The target is the putative tail fiber protein gp53-like C-terminal domain-containing protein from Enterobacteriaceae.

Target sequence: MGSAANQIPDMSFFSSNMSTNGYSKLPGGLIIQWGWFAVDTTNGVVSNKYVNLPIAMPTALLSVIAMFSTQDPSVRTVGFNTALTSRSQVNFTYVTPTTNSIFFIVMGC

Starting binder: MEEINEGFASGDPEKVAEAFKAFLDYVEEQAKSNPSLSDQVMENLRKLGEAAPELFEANPEFVKAMRDFVRANM

Folding the sequences together gives this model.
């Protein structure tokens, strides 16, 4: 981007934690992608959600790691369903007693 | 999580690796009251290292972060 002097402050830019889904291509062909998504209470039942990755992995999705953005993780769990997950989309599975957000990282090539 | 997101978005391999380590440290903290979280992450990282070790040769700080996490949570 050009000069910072041309970027009049946008309230959303300064008020956000830069909570955007994105990816980085690293040396050796390694790709890391990250993101957040909101979930509602599951009322004690396992729920699931399909989440599109910022880009499809060109070759393989190798690793999915996720956790709740929470101060109290003791009553929450998140995983993913390998059979319903692809190079471009993860099926996250989770239980939460309240509305919350899940942060994820995927790695692949 | 702000610092983690900024590190990932930087595009700098060293900062991305630092963000990944910070993320794993956060996982370790949450695992204190949710032990299944660390078990899931350790297994995921072991499978990753077995499936594509050559991808990480150019990213030694990632390998270090992964190895340190696994050792700490065994």
């Amino acid at each position: 981007m050009g000069s910072a002097a041309n970027q009049i402050p946008d309230m959303s830019f300064f008020s956000s934690n830069m909570s955007t889904n994105g990816y980085s291509k690293l040396p050796g062909g390694l790709i890391i992608q990250w993101g957040w998504f909101a979930v509602d209470t599951t009322n004690g039942v396992v729920s699931n959600k399909y989440v599109n990755l910022p880009i499809a992995m060109p070759t393989a999705l190798l690793s999915v790691i996720a956790m709740f953005s929470t101060q109290d993780p003791s009553v929450r769990t998140v995983g993913f369903n390998t059979a319903l997950t692809s190079r471009s989309q993860v099926n996250f599975t989770y239980v939460t007693p309240t509305t919350n957000s899940i942060f994820f990282i995927v790695m692949g090539c | 999580m702000e610092e983690i997101n900024e590190g990932f978005a930087s595009g700098d391999p060293e900062k991305v690796a630092e963000a990944f380590k910070a993320f794993l440290d956060y996982v370790e903290e949450q695992a204190k009251s949710n032990p299944s979280l660390s078990d899931q992450v350790m297994e995921n990282l072991r499978k990753l290292g077995e499936a594509a070790p050559e991808l990480f040769e150019a990213n030694p700080e990632f390998v270090k972060a992964m190895r340190d996490f696994v050792r700490a949570n065994m």

All structures and effects on binding described here were computed, and none was tested by experiment.

The first design made the substitution N44Q in binder helix 3, where Asn44 had hydrogen-bonded to the backbone of target Val64. Predicted affinity was higher, and the change was kept. Gln44 preserved that bond, added one from its own backbone to target Ser63, and packed against Val64, Ile65 and Phe80, probably helped by its extra methylene.

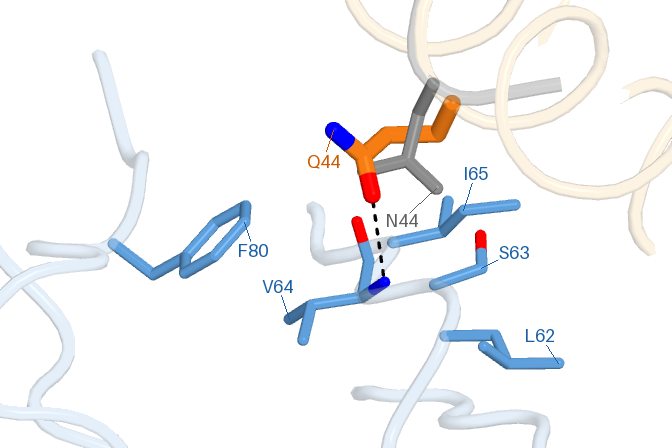
N44Q, with the old side chain gray, the new one orange, and target residues including Ser63, Val64 and Phe80 blue. The close-ups each come from a single predicted structure, whose polar contacts are dashed; the description keeps to bonds found in a majority of the models.

F8W+Q44N+F62V reversed that substitution and replaced binder Phe8, which touched target Ser24, Ile32, Trp34, Phe103 and Ile105, and binder Phe62, which touched target Leu26, Leu30 and Ile32. The modelled interface deteriorated sharply. Trp8 retained only Trp34 and Ile105, while Asn44 and Val62 scarcely reached the target, so any of the three could have contributed.

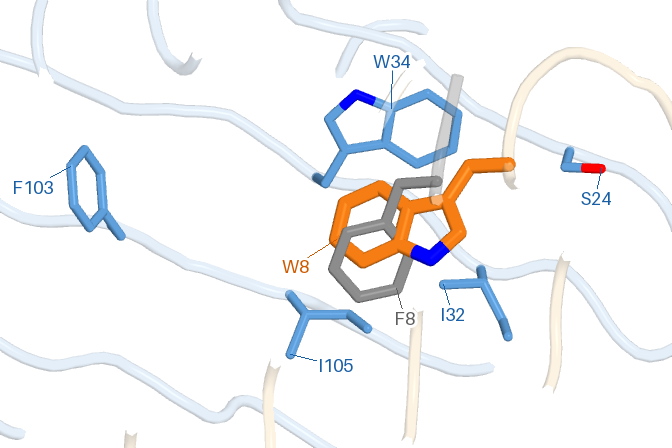
F8W beside target Ser24, Ile32, Trp34, Phe103 and Ile105.

Q30W+Q44S+A58E altered binder Gln44 along with Gln30, which bonded to the backbone of target Phe68 and Thr70, and binder Ala58, which lay against target Pro27. By the model, this design was far less likely to bind. No reliable pose emerged, perhaps because both glutamines had supplied useful hydrogen bonds.

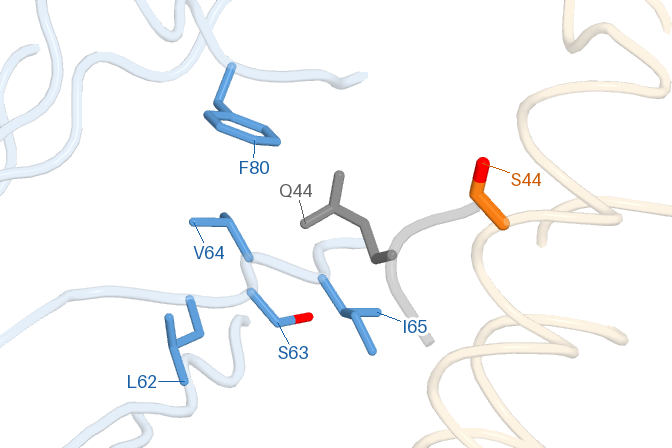
Q44S, laid onto the earlier pose, near target Ser63, Val64 and Phe80.

S38A changed a helix 3 serine with no steady target contact. Predicted affinity stayed about the same, and the substitution was not kept. Alanine made no lasting contact either, suggesting that the hydroxyl mattered little.

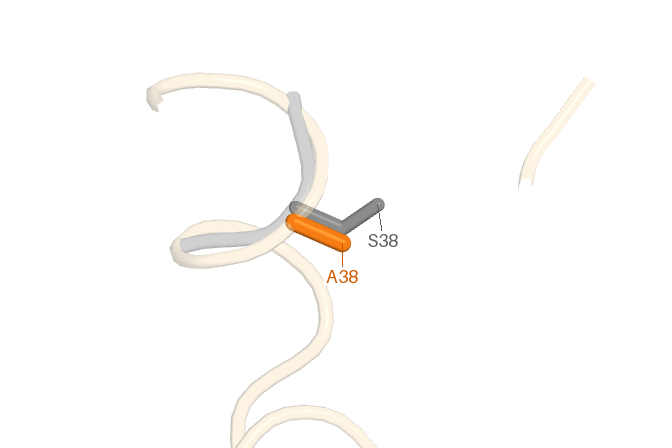
S38A, with no target residue close enough to draw.

In M1I+E2F, binder Met1 had rested on target Trp36 and Phe103, and binder Glu2 on target Phe14. The modelled interface was about as good as before, and neither change was retained. Ile1 took over methionine's partners, as a similarly hydrophobic residue might, while Phe2 found none.

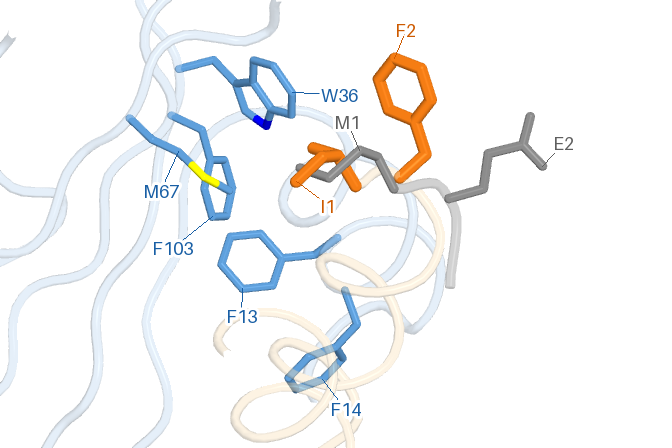
M1I+E2F near target Phe14, Trp36 and Phe103.

F8L+Q30M+S38D replaced the binder's closely packed Phe8, hydrogen-bonding Gln30 and noncontacting Ser38. It was predicted to weaken binding greatly. The binder adopted a different pose, with Leu8 on target Leu26 and Met30 on target Met11. Losing both an aromatic ring and an amide may have removed anchors for the original arrangement.

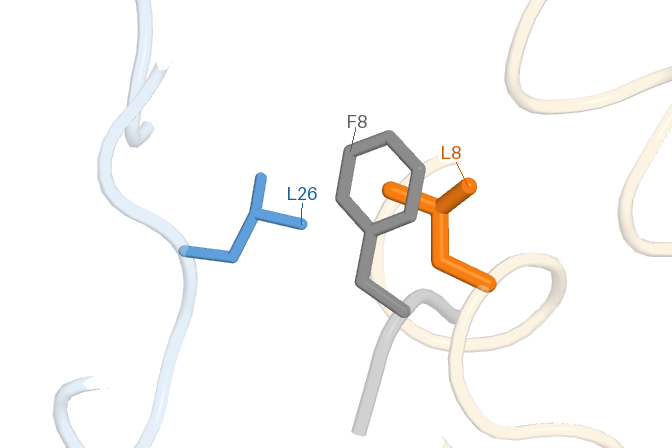
F8L near target Leu26, with the old binder laid onto the new pose.

N5R lengthened a helix 1 residue that only grazed target Met18, Trp36 and Phe103. Predicted affinity was essentially unchanged, so Asn5 stayed. Arg5 did pack against Trp36 and Phe103, but the cost of bringing a charge to this hydrophobic patch may have offset the gain.

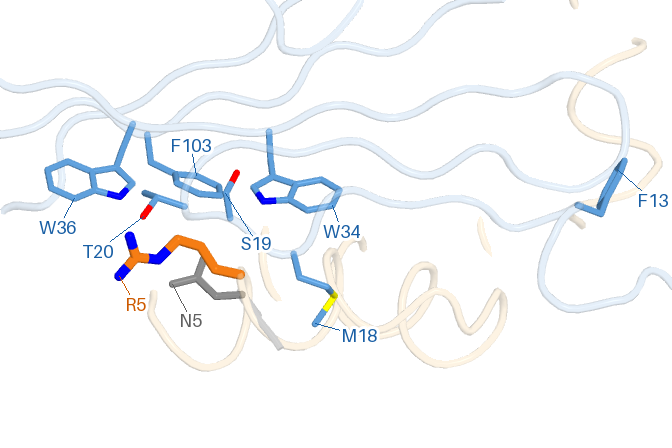
N5R beside target Met18, Trp34, Trp36 and Phe103.

A51R replaced a helix 3 alanine that brushed target Leu62. The model rated binding about equally likely, and alanine remained. Arg51 lay more fully against Leu62, but that contact apparently added little.

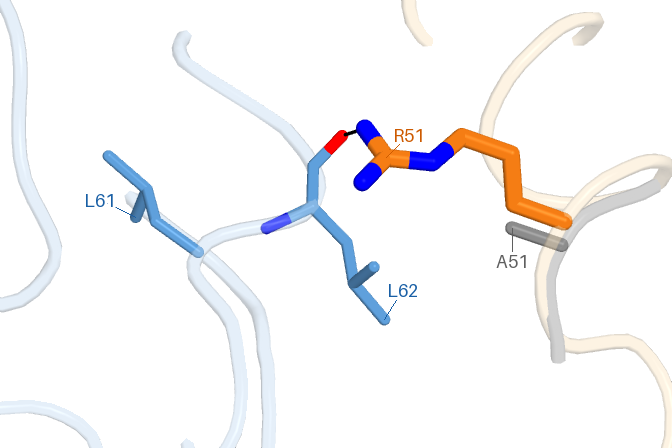
A51R beside target Leu61 and Leu62.

N5M+K47R+N59L changed the binder's loosely placed Asn5, noncontacting Lys47, and loop residue Asn59, which bonded to the backbone of target Pro27 and touched Leu30. The modelled interface improved, making this the best design so far. Met5 packed against target Trp34 and Phe103, and Leu59 against target Leu26 and Leu30, while Arg47 stayed free. Matching hydrophobic side chains to hydrophobic patches plausibly helped, although this design alone could not apportion credit.

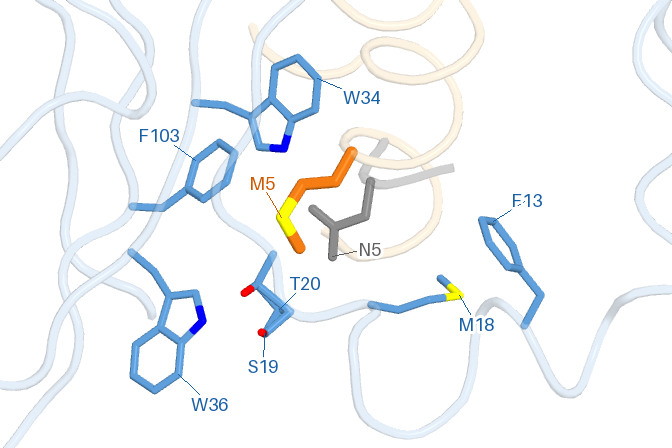
N5M beside target Met18, Trp34, Trp36 and Phe103.

E18K+Y26K altered helix 2, where Glu18 had no steady partner and Tyr26 leaned on target Met67. The pair was predicted to strengthen binding and was carried forward. Lys26 still touched Met67, and Lys18 remained out of contact. The binder became more positively charged, but the contacts did not explain the gain.

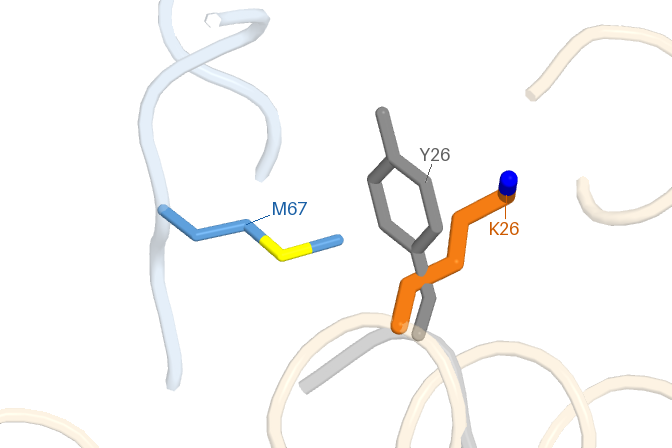
Y26K beside target Met67.

Q40K replaced a helix 3 glutamine that hydrogen-bonded to the backbone of target Val78. Predicted affinity was much lower, and the binder could not be placed with confidence. An amide can both donate and accept hydrogen bonds, and lysine's charged tip probably could not fill its role.

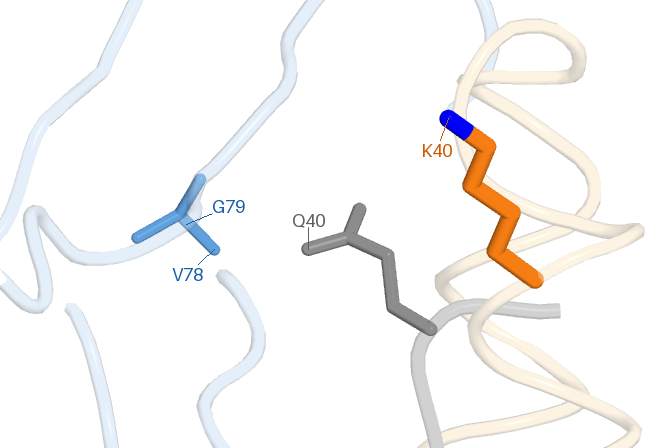
Q40K, laid onto the earlier pose, near target Val78 and Gly79.

V16L+K26R+L45V changed binder residues that touched target Leu26, Met67 and, lightly, Ile65, respectively. Together they were predicted to impair binding severely, and no convincing complex formed. Each preserved its residue's chemical class, so size or shape may have been the problem.

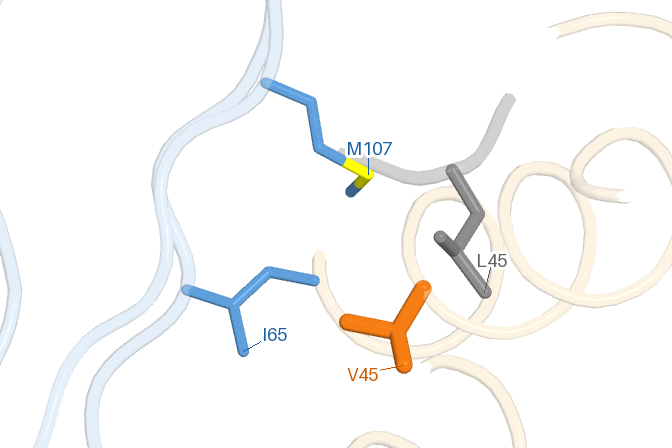
L45V, laid onto the earlier pose, near target Ile65 and Met107.

Next came M1F+Q44R+L59K. Binder Met1 had contacted target Met67 and Phe103, binder Gln44 target Ser63, Val64 and Phe80, and binder Leu59 target Leu26 and Leu30. The modelled interface deteriorated greatly. Phe1 added target Ser69 and Lys59 traded Leu26 for a bond to the Pro27 backbone, while Arg44 kept only Phe80. The lost hydrogen bonds at position 44 were one plausible cause.

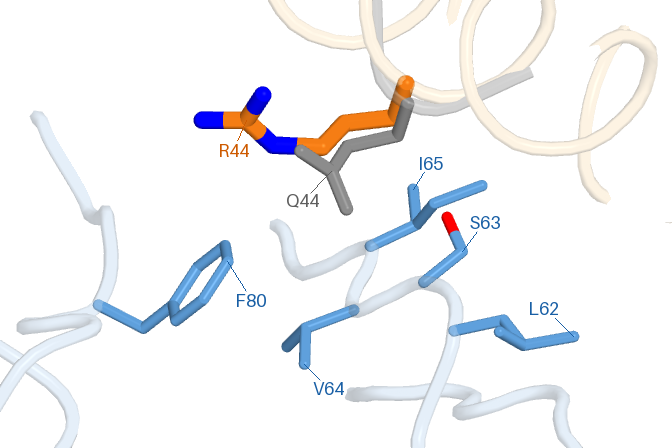
Q44R beside target Ser63, Val64 and Phe80.

E43R reversed the charge of a helix 3 residue with no steady target contact. Binding became far less likely, by the model. The pose shifted although Arg43 made no lasting contact either, leaving the loss without a direct explanation.

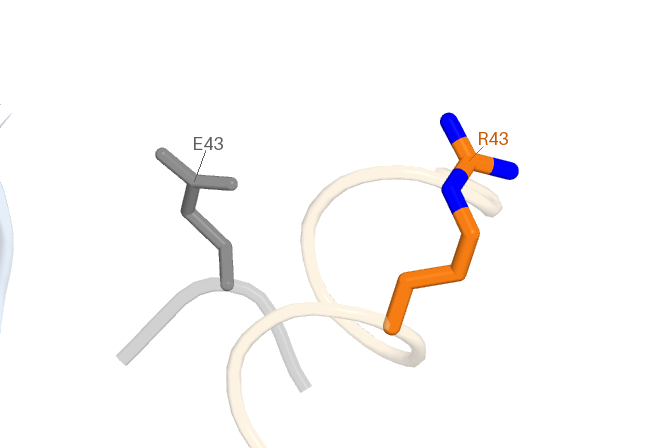
E43R, with the old binder laid onto the new pose and no target residue close enough to draw.

F23P+Q40I+V41L replaced binder Phe23, which covered target Ile65, Met67 and Ile105, together with binder Gln40 and Val41, the partners of target Val78 and Ile65. Predicted affinity fell steeply, with no dependable pose. Proline may have disrupted helix 2, and isoleucine's side chain could not supply Gln40's hydrogen bond.

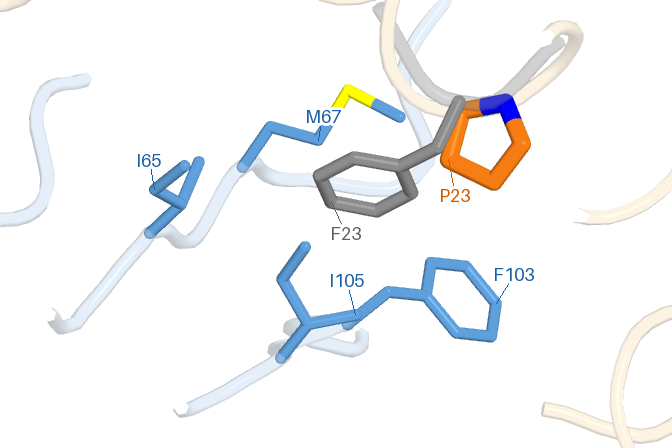
F23P, laid onto the earlier pose, near target Ile65, Met67, Phe103 and Ile105.

V63A trimmed a helix 5 residue that had no regular contact with the target. It was predicted to improve binding and joined the best design so far. Ala63 also stayed out of contact, but binder Gln44 gained a hydrogen bond to target Ser63 and binder Leu45 settled against target Ile65, while binder Phe62 left target Leu26. The smaller residue may have let the helices adjust.

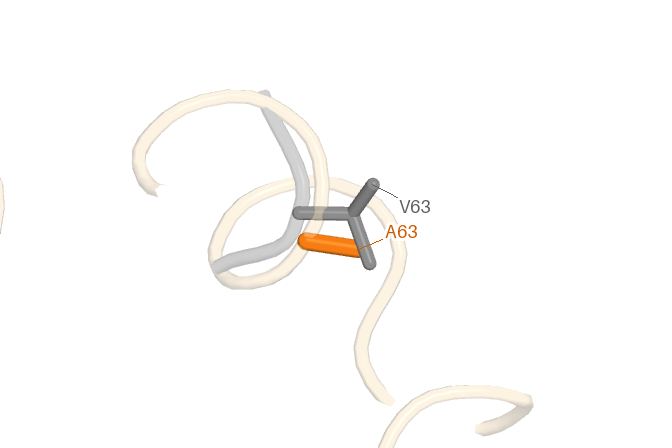
V63A, with no target residue close enough to draw.

L59N restored the original asparagine where binder Leu59 lay against target Leu26 and Leu30. Predicted affinity was lower, so leucine stayed. Asn59 regained the bond to the backbone of target Pro27 but lost Leu26. This isolated reversal suggested that hydrophobic packing was worth more here than the hydrogen bond.

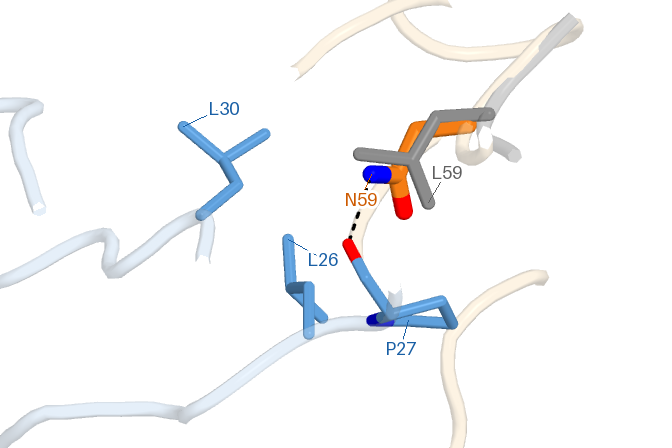
L59N beside target Leu26, Pro27 and Leu30.

The best design overall carried N5M+E18K+Y26K+N44Q+K47R+N59L+V63A, and its predicted affinity was far higher than that of the starting binder.

Final binder: MEEIMEGFASGDPEKVAKAFKAFLDKVEEQAKSNPSLSDQVMEQLRRLGEAAPELFEALPEFAKAMRDFVRANM

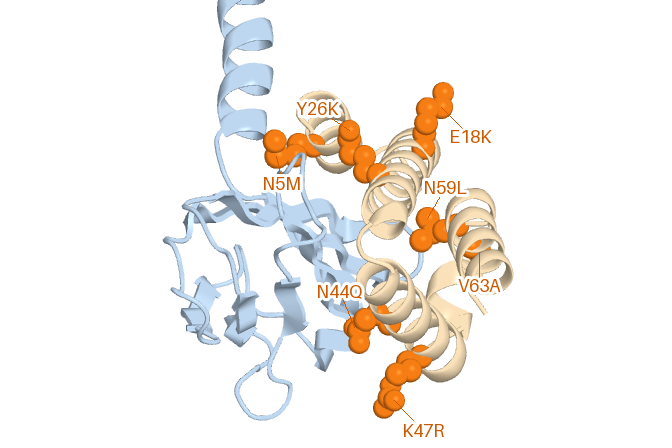
The final complex, with the target pale blue, the binder pale orange, and side chains that differ from the start as orange spheres.

The predictions favored a binder that covered the target's hydrophobic strands with nonpolar side chains. Binder Phe8, Phe20, Phe23 and Phe62 spread across target Ile32, Trp34, Ile65, Met67, Ile105 and Met107, supported by binder Met5, Leu37, Val41, Leu45 and Leu48. Beside target Leu26 and Leu30, binder position 59 did better with leucine than asparagine. Elsewhere, the favored designs offered amides to the target's backbone through Gln30, Asn34, Gln40 and Gln44, with single substitutions supporting glutamine at 40 and 44.

The predictions argued against lysine at binder position 40 and arginine at 43. They also disfavored replacing Phe8, Phe23, Gln30 or Phe62, although those changes were tried only in combinations. Extra contact from arginine at 5 or 51 brought no predicted benefit, whereas a small alanine at 63 was favored without directly engaging the target.